User: The target is the molybdopterin synthase sulfur carrier subunit from Pseudomonadota.

Target sequence: MTSKVKILYFASLREAVGCAGEELDLPAGVGTVGALRSHLAARGEGWQALAAGRNVRAALNQKMAGADASLDAGDEVAFFPPVTGG

Starting antibody Fv: VH: QVQLQESGPGLVKPSETLSLTCTVSGFLDDDDPWHWVRQAPGKGLEWLGVILGFTYALYNTPFTSRLTISVDTSKNQFSLKLSSVTAADTAVYYCARASELDMDHWGQGTLVTVSS VL: EIVLTQSPDFQSVTPKEKVTITCRASQSVDDYLHWYQQKPDQSPKLLIKHATTLQSGIPSRFSGSGSGTDFTLTINSLEAEDAATYYCQQGLQLPLTFGQGTKLEIK

Predicted structure:
Amino acid sequence: MTSKVKILYFASLREAVGCAGEELDLPAGVGTVGALRSHLAARGEGWQALAAGRNVRAALNQKMAGADASLDAGDEVAFFPPVTGG
Amino acid sequence: QVQLQESGPGLVKPSETLSLTCTVSGFLDDDDPWHWVRQAPGKGLEWLGVILGFTYALYNTPFTSRLTISVDTSKNQFSLKLSSVTAADTAVYYCARASELDMDHWGQGTLVTVSS
Amino acid sequence: EIVLTQSPDFQSVTPKEKVTITCRASQSVDDYLHWYQQKPDQSPKLLIKHATTLQSGIPSRFSGSGSGTDFTLTINSLEAEDAATYYCQQGLQLPLTFGQGTKLEIK
Repeated sequence: MTSKVKILYFASLREAVGCAGEELDLPAGVGTVGALRSHLAARGEGWQALAAGRNVRAALNQKMAGADASLDAGDEVAFFPPVTGG
Repeated sequence: QVQLQESGPGLVKPSETLSLTCTVSGFLDDDDPWHWVRQAPGKGLEWLGVILGFTYALYNTPFTSRLTISVDTSKNQFSLKLSSVTAADTAVYYCARASELDMDHWGQGTLVTVSS
Repeated sequence: EIVLTQSPDFQSVTPKEKVTITCRASQSVDDYLHWYQQKPDQSPKLLIKHATTLQSGIPSRFSGSGSGTDFTLTINSLEAEDAATYYCQQGLQLPLTFGQGTKLEIK
């Protein structure tokens, strides 16, 4: 079992983090979309756009996903701001 | 100064594919979400989907099997295809751009009638 | 999906009256609630963004209030040109959803 996921950033989040996406080996304890978001936000600087309390939405494998959605190896997670009003 | 204009056939036969294009005057920005919304005659507004980064489309649940949103950057356009239409798909179709704060630019809308 | 329920569905109003339209969300949308005005045969026009922020060019007689689940659009002194259908729309979560609309007519 691999723990690698693909991450995509869109709209103002892409600008804030400075890249369109990345592949990441999931750290121990990062098993949900919400945990991944918190992990990325902890990098600081532009990744603070993902911080708790910011309205960030996620999709998992092109379907809308909540924070509790489980991550598996090979998954694709997209993060984006609210798309009509922010 | 972005302006949007929908175009496409006004009449589509049942079971065929409804195909619309939104032409953008001004900058077609891949940092902005680009939306399609429709309104059946006398009814409310229904969000169909959005495309992010020109490549990543998210669709409203009833449309996931029938709807495709795509971008043609060479023509400064984004498009909607809705397959297997029925009379229930008769509506005015709007394209729209969102910024972070609002859906602040709408096309004028185009009526598509699904009829034999 | 987040359901938005507007009240009333329809209201016939006298010019210069204060008009209040409500929008209730089935779960919290924080302040990601927007109001649109739509006149016959026209595209929706954004009035209020983020529950309370008046869009540039919109008359000050329009105001919005609320957060979470209960929101209100107020027209403080109705004018004849305000006859239209009004929609609330939540922008917090996909799918984006709209209220069913409130039609205002002038007596």

Reply: All structures and binding changes here come from computational predictions of the interface, not from laboratory measurements.

User: With each chain numbered sequentially, what does light-chain Tyr32Leu do in the first round?

Reply: Predicted affinity stays about the same, so the starting design is kept. In CDR-L1, Tyr32 hydrogen-bonds to target Asn55 and rests against both it and target Pro82. Leucine retains only the Pro82 contact, which suggests that the hydrogen bond adds little here.

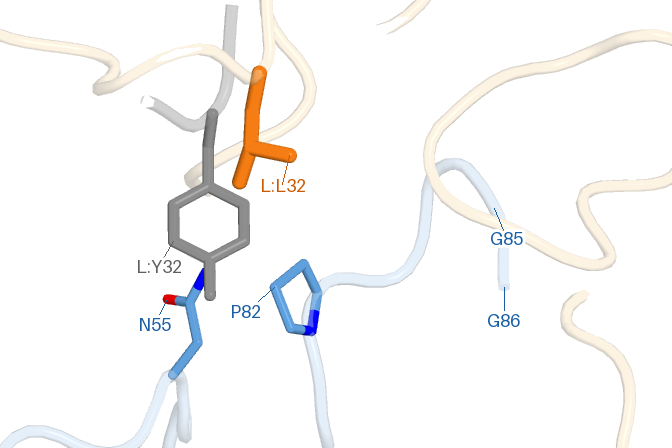
Light-chain Tyr32Leu is shown with the old side chain in gray, the new one in orange, and target Asn55, Pro82, Gly85 and Gly86 in blue. Throughout, dashed lines are the polar contacts of just the one model drawn; the text goes by what most predictions agree on, which may be fewer bonds.

User: What about light-chain Tyr32Ser?

Reply: It also scores level with the start and is set aside. The small serine has no lasting contact with the target, so the aromatic ring appears dispensable in this design.

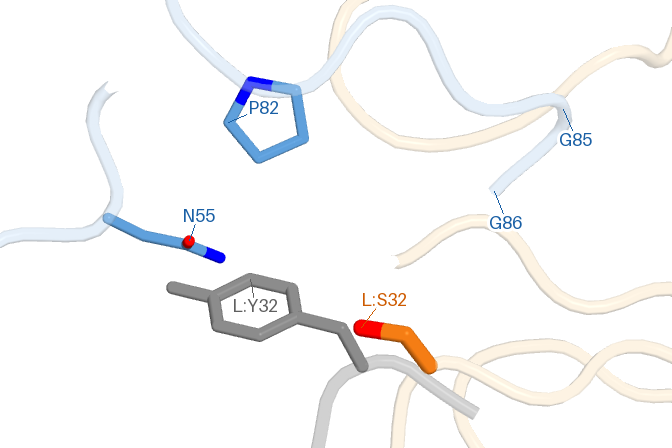
Light-chain Tyr32Ser is shown beside target Asn55, Pro82, Gly85 and Gly86.

User: What happens with heavy-chain Pro33Val and His35Thr plus light-chain His34Thr?

Reply: Predicted binding is essentially unchanged, and the start remains the best design so far. Heavy-chain Pro33 and His35, in CDR-H1, lie against target Val83, while light-chain His34 grazes target Thr84. None of the new residues holds a contact, yet at this stage the loss carries no apparent cost.

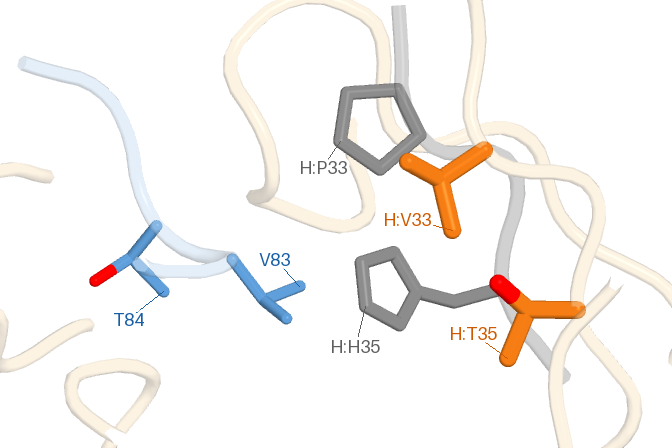
Heavy-chain His35Thr and Pro33Val appear with target Val83 and Thr84.

User: How does heavy-chain Asp102Gly fare?

Reply: Predicted affinity rises, and the replacement is carried forward. Neither residue at this CDR-H3 position makes a stable target contact in this comparison, so contacts do not explain the gain. Removing a charge or freeing the backbone may help the loop settle beside the target.

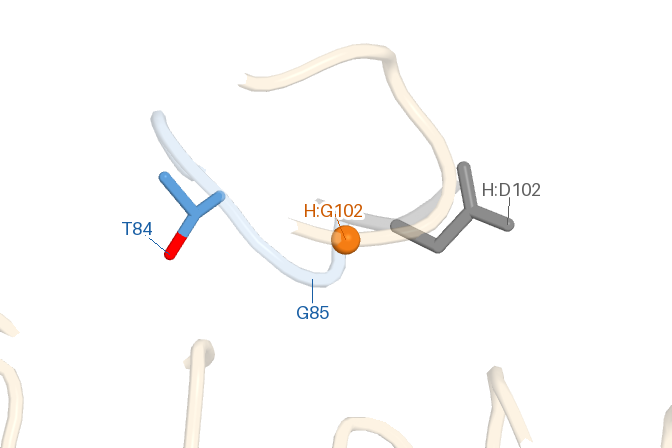
Heavy-chain Asp102Gly is shown near target Thr84 and Gly85.

User: What comes of combining heavy-chain Asp31Asn with light-chain Tyr32Asp, Leu92Asp and Gln93Trp?

Reply: This variant is predicted to bind much more tightly, and all four replacements enter the best design so far.

Light-chain position 32 gives up contacts with target Asn55, Pro82, Gly85 and Gly86 for a salt bridge to target Arg57. In CDR-L3, Asp92 keeps the backbone hydrogen bond that leucine makes to that arginine and forms a salt bridge as well. Where light-chain Gln93 only brushes the arginine, tryptophan lies across target Arg57, Met64 and Ala65.

Heavy-chain Asn31 trades a salt bridge with target Arg14 for hydrogen bonds to target Arg14 and Glu15, and heavy-chain Ala57 gains a backbone hydrogen bond to target Gln62. Surrounding target Arg57 with acids and a broad ring plausibly helps, but this round cannot apportion the credit.

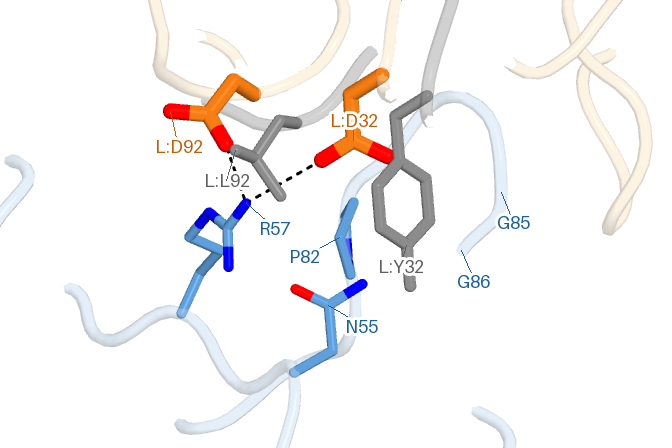
Light-chain Tyr32Asp and Leu92Asp appear with target Asn55, Arg57, Pro82, Gly85 and Gly86.

User: And if heavy-chain Asn31Asp reverses one of those?

Reply: The design scores about the same, so Asn31 stays. Aspartate touches target Ala11 and restores the salt bridge to Arg14 on the target's helix, but puts a negative charge near the neighboring Glu15. Attraction and repulsion may cancel. This points to the light-chain replacements, as a group, as the main source of the previous gain.

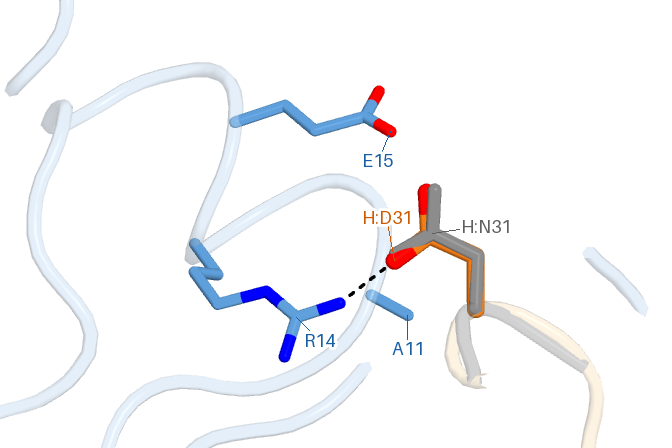
Heavy-chain Asn31Asp is shown with target Ala11, Arg14 and Glu15.

User: What do heavy-chain Trp34Tyr and Ser99Thr do alongside light-chain Asp32Glu?

Reply: The modelled interface improves, and all three are kept. Light-chain Glu32, longer than aspartate, leaves the salt bridge with target Arg57 to hydrogen-bond with target Asn55 and rest on Pro82. Heavy-chain position 34 has no persistent target contact before or after, and heavy-chain Thr99 loses serine's faint touch on target Thr84 and Gly85. Those two could act through loop shape, so the gain cannot be assigned to the glutamate alone.

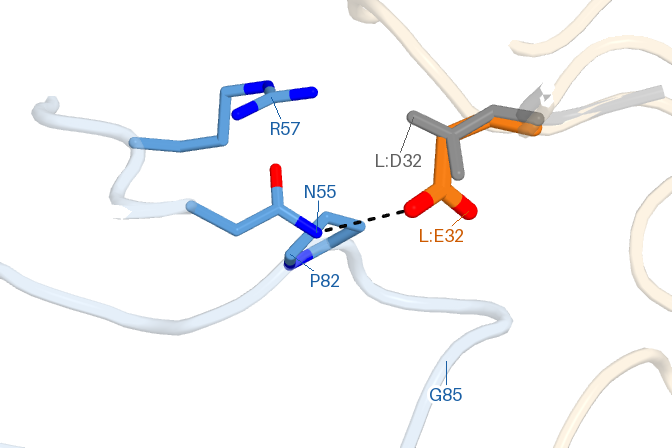
Light-chain Asp32Glu appears among target Asn55, Arg57, Pro82 and Gly85.

User: How about heavy-chain Tyr56Val, Ala57Ser and Gly102Asp?

Reply: Predicted affinity falls sharply, and the replacements are dropped. In CDR-H2, Tyr56 covers Leu8, Phe10, Ala59 and Ala78 on the target's strands, and both touches target Gln62 and hydrogen-bonds to its backbone. Valine reaches only Phe10. Heavy-chain Ser57 preserves alanine's backbone bond to target Gln62.

In the best design so far, heavy-chain Gly102 has a backbone-to-backbone hydrogen bond with target Thr84, whereas aspartate merely skims Thr84 and Gly85. Heavy-chain His35 also loses target Val83, and heavy-chain Met103 loses Thr84. New contacts with target Ala11 and Ala59 evidently do not compensate. Both the missing ring and the undoing of the helpful glycine replacement are likely causes.

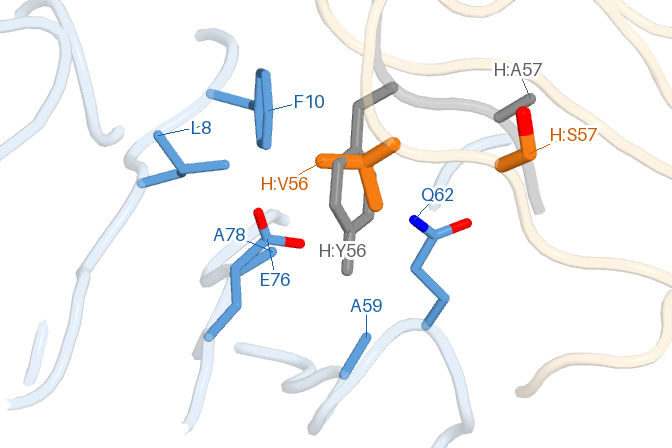
Heavy-chain Tyr56Val and Ala57Ser are shown with target Leu8, Phe10, Ala59, Gln62, Glu76 and Ala78.

User: What is the result of heavy-chain Tyr56Leu and Leu101Ser with light-chain Leu94Met?

Reply: It scores below the best design so far and is not kept. Heavy-chain Leu56 contacts target Phe10, Gln62 and Phe80 but misses Leu8, Ala59 and Ala78, and the hydrogen bonds from heavy-chain positions 56 and 57 to Gln62 disappear. Heavy-chain Ser101 has only glancing contacts where leucine sits against target Gly85. Light-chain Met94 keeps target Met64 and adds Val83. Hydrophobicity alone may not substitute for tyrosine's reach and hydroxyl, though that replacement is not isolated.

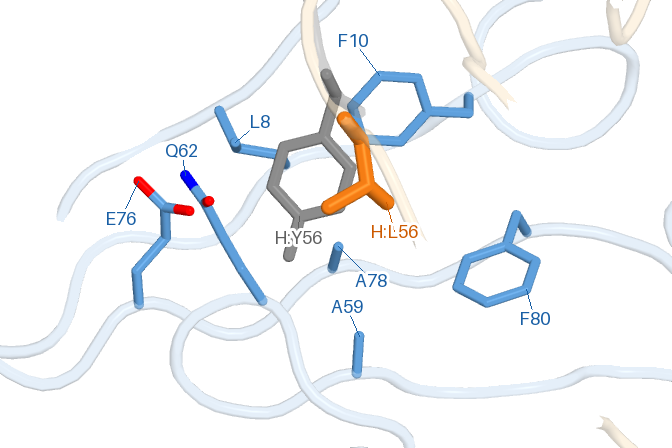
Heavy-chain Tyr56Leu appears with target Leu8, Phe10, Ala59, Gln62, Glu76, Ala78 and Phe80.

User: What does heavy-chain His35Met do by itself?

Reply: Predicted affinity holds steady, and histidine stays. It nestles against target Val83 and hydrogen-bonds to its backbone, while methionine scarcely reaches Val83 and Thr84. Heavy-chain Leu52 also loses Val83, as light-chain His50 picks up target Gly85. The histidine's bond seems either modest in value or readily offset.

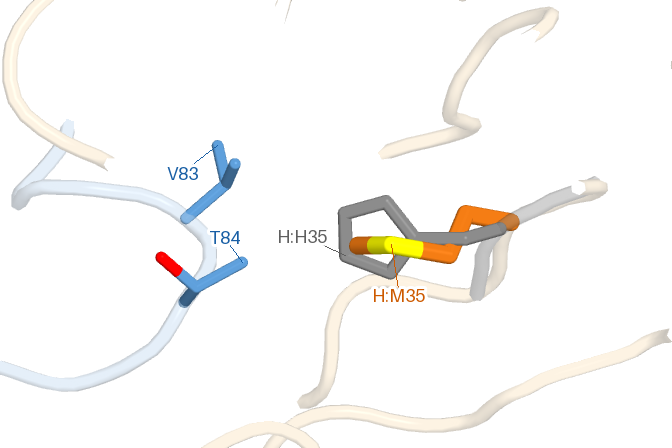
Heavy-chain His35Met is shown beside target Val83 and Thr84.

User: How does a round with heavy-chain Gly53Leu and Leu58Met and light-chain Asp92Tyr turn out?

Reply: The modelled interface deteriorates greatly, so none is retained. Light-chain Tyr92 lies against target Arg57 and keeps the backbone hydrogen bond, but cannot form the salt bridge. Heavy-chain Met58 holds target Phe80 while losing Gln62. Heavy-chain Leu53 makes fuller contact with target Phe10 than glycine does, and heavy-chain Asn31 gains target Ala11, but heavy-chain Leu52 comes off target Val83. The lost charge pair may matter, as may bulk where CDR-H2 had a flexible glycine.

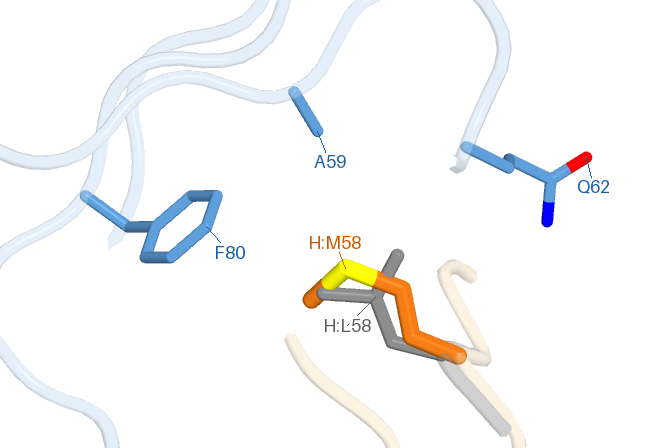
Heavy-chain Leu58Met appears with target Ala59, Gln62 and Phe80.

User: And heavy-chain Asn31Ile and Leu52Met with light-chain Leu94Tyr?

Reply: That design is predicted to bind far more weakly and is set aside. Heavy-chain Ile31 touches target Ala11, Arg14 and Glu15, putting a nonpolar group beside charges without asparagine's hydrogen bond to Arg14. Heavy-chain Met52 keeps target Phe10 and Phe80 but loses Val83, as do heavy-chain Pro33 and His35. Meanwhile light-chain Tyr94 extends beyond target Met64 to Phe80 and Val83, and light-chain Glu32 and His50 gain hydrogen bonds to target Thr84. The pattern suggests that the target's tail shifts away from the heavy chain, though no single replacement can be blamed.

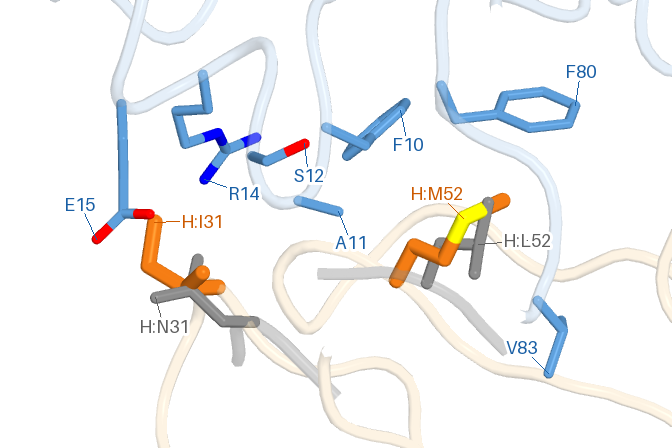
Heavy-chain Asn31Ile and Leu52Met are shown with target Phe10, Ala11, Ser12, Arg14, Glu15, Phe80 and Val83.

User: What follows from heavy-chain Thr55Val?

Reply: It scores on a par with the best design so far, which keeps threonine. The two side chains are similar in size, and neither engages the target consistently from this CDR-H2 position.

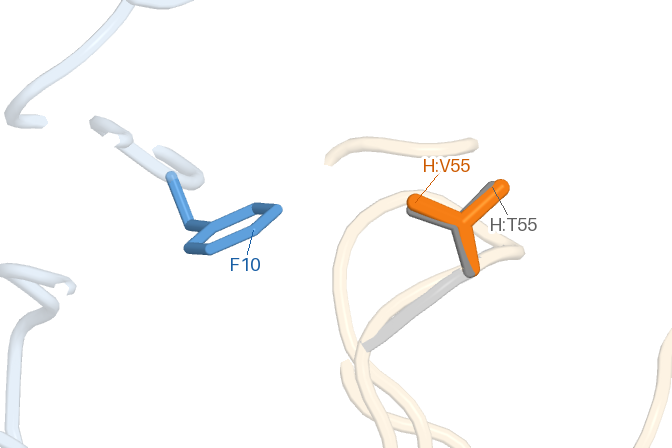
Heavy-chain Thr55Val appears with target Phe10.

User: What about heavy-chain Leu52Ile, Gly53Ser and Gly102Tyr?

Reply: Predicted affinity falls steeply, and the set is discarded. Beforehand, heavy-chain Leu52 meets target Phe10, Phe80 and Val83, heavy-chain Gly53 grazes Phe10, and heavy-chain Gly102 bonds to the backbone of target Thr84. The variant cannot be placed reliably on the target, so its contacts are unknown. Crowding at the former glycines is only a possible explanation.

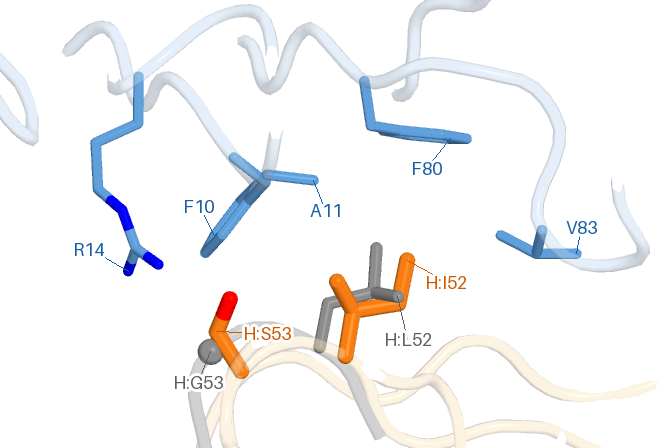
Heavy-chain Leu52Ile and Gly53Ser are shown with target Phe10, Ala11, Arg14, Phe80 and Val83.

User: How do heavy-chain Asn31Gln, Tyr56Glu and Leu101Gln fare with light-chain Leu94Tyr?

Reply: Together they score far below the best design so far, which stands. Heavy-chain Glu56 still touches target Leu8, Phe10 and Ala78, but brings a charge onto that nonpolar patch, close to the like-charged target Glu76. Heavy-chain positions 56 and 57 both lose their hydrogen bonds to target Gln62.

Heavy-chain Gln31 contacts target Ala11 and Glu15 instead of bonding to Arg14, and heavy-chain Gln101 gives up target Gly85. Light-chain Tyr94 again spreads onto target Phe80 and Val83. Despite some added light-chain packing on the tail, hydrogen bonds vanish from heavy-chain His35 to Val83 and from light-chain His34 to target Thr84. The glutamate is a reasonable suspect among several.

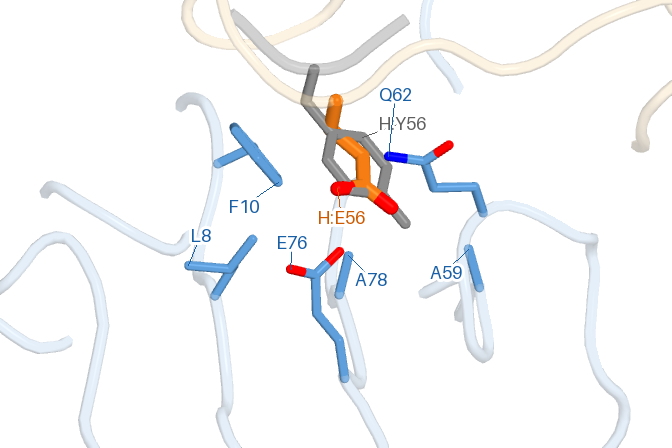
Heavy-chain Tyr56Glu appears with target Leu8, Phe10, Ala59, Gln62, Glu76 and Ala78.

User: Which design ranks highest overall?

Reply: The one from round seven, which has a confidently modelled interface and is predicted to bind much more tightly than the start. It carries heavy-chain Asp31Asn, Trp34Tyr, Ser99Thr and Asp102Gly, with light-chain Tyr32Glu, Leu92Asp and Gln93Trp.

Final sequence: VH: QVQLQESGPGLVKPSETLSLTCTVSGFLDDNDPYHWVRQAPGKGLEWLGVILGFTYALYNTPFTSRLTISVDTSKNQFSLKLSSVTAADTAVYYCARATELGMDHWGQGTLVTVSS VL: EIVLTQSPDFQSVTPKEKVTITCRASQSVDDELHWYQQKPDQSPKLLIKHATTLQSGIPSRFSGSGSGTDFTLTINSLEAEDAATYYCQQGDWLPLTFGQGTKLEIK

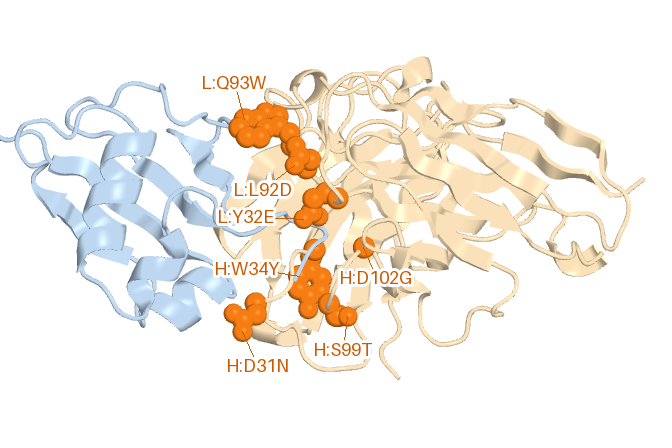
The whole final complex shows the target in pale blue and the binder in pale orange, with side chains that differ from the start as orange spheres.

User: What does this target want from a binder?

Reply: The predictions favor an acid at light-chain 92 to pair with target Arg57, tryptophan at light-chain 93 to cover that arginine and target Met64, and glutamate at light-chain 32 to reach target Asn55. Over the target's nonpolar strands, around Phe10 and Phe80, they favor heavy-chain Tyr56 flanked by Leu52 and Leu58. These preferences all come from grouped replacements. The one isolated gain is glycine at heavy-chain 102, whose backbone meets target Thr84 in the final model. Near target Arg14, asparagine and aspartate serve about equally at heavy-chain 31.

Predicted affinity falls in combinations that shrink or charge heavy-chain 56, add side chains at heavy-chain 53 or 102, make heavy-chain 101 polar, remove the acid at light-chain 92, or replace light-chain Leu94, so those are best avoided. Heavy-chain positions 35 and 55 appear more tolerant.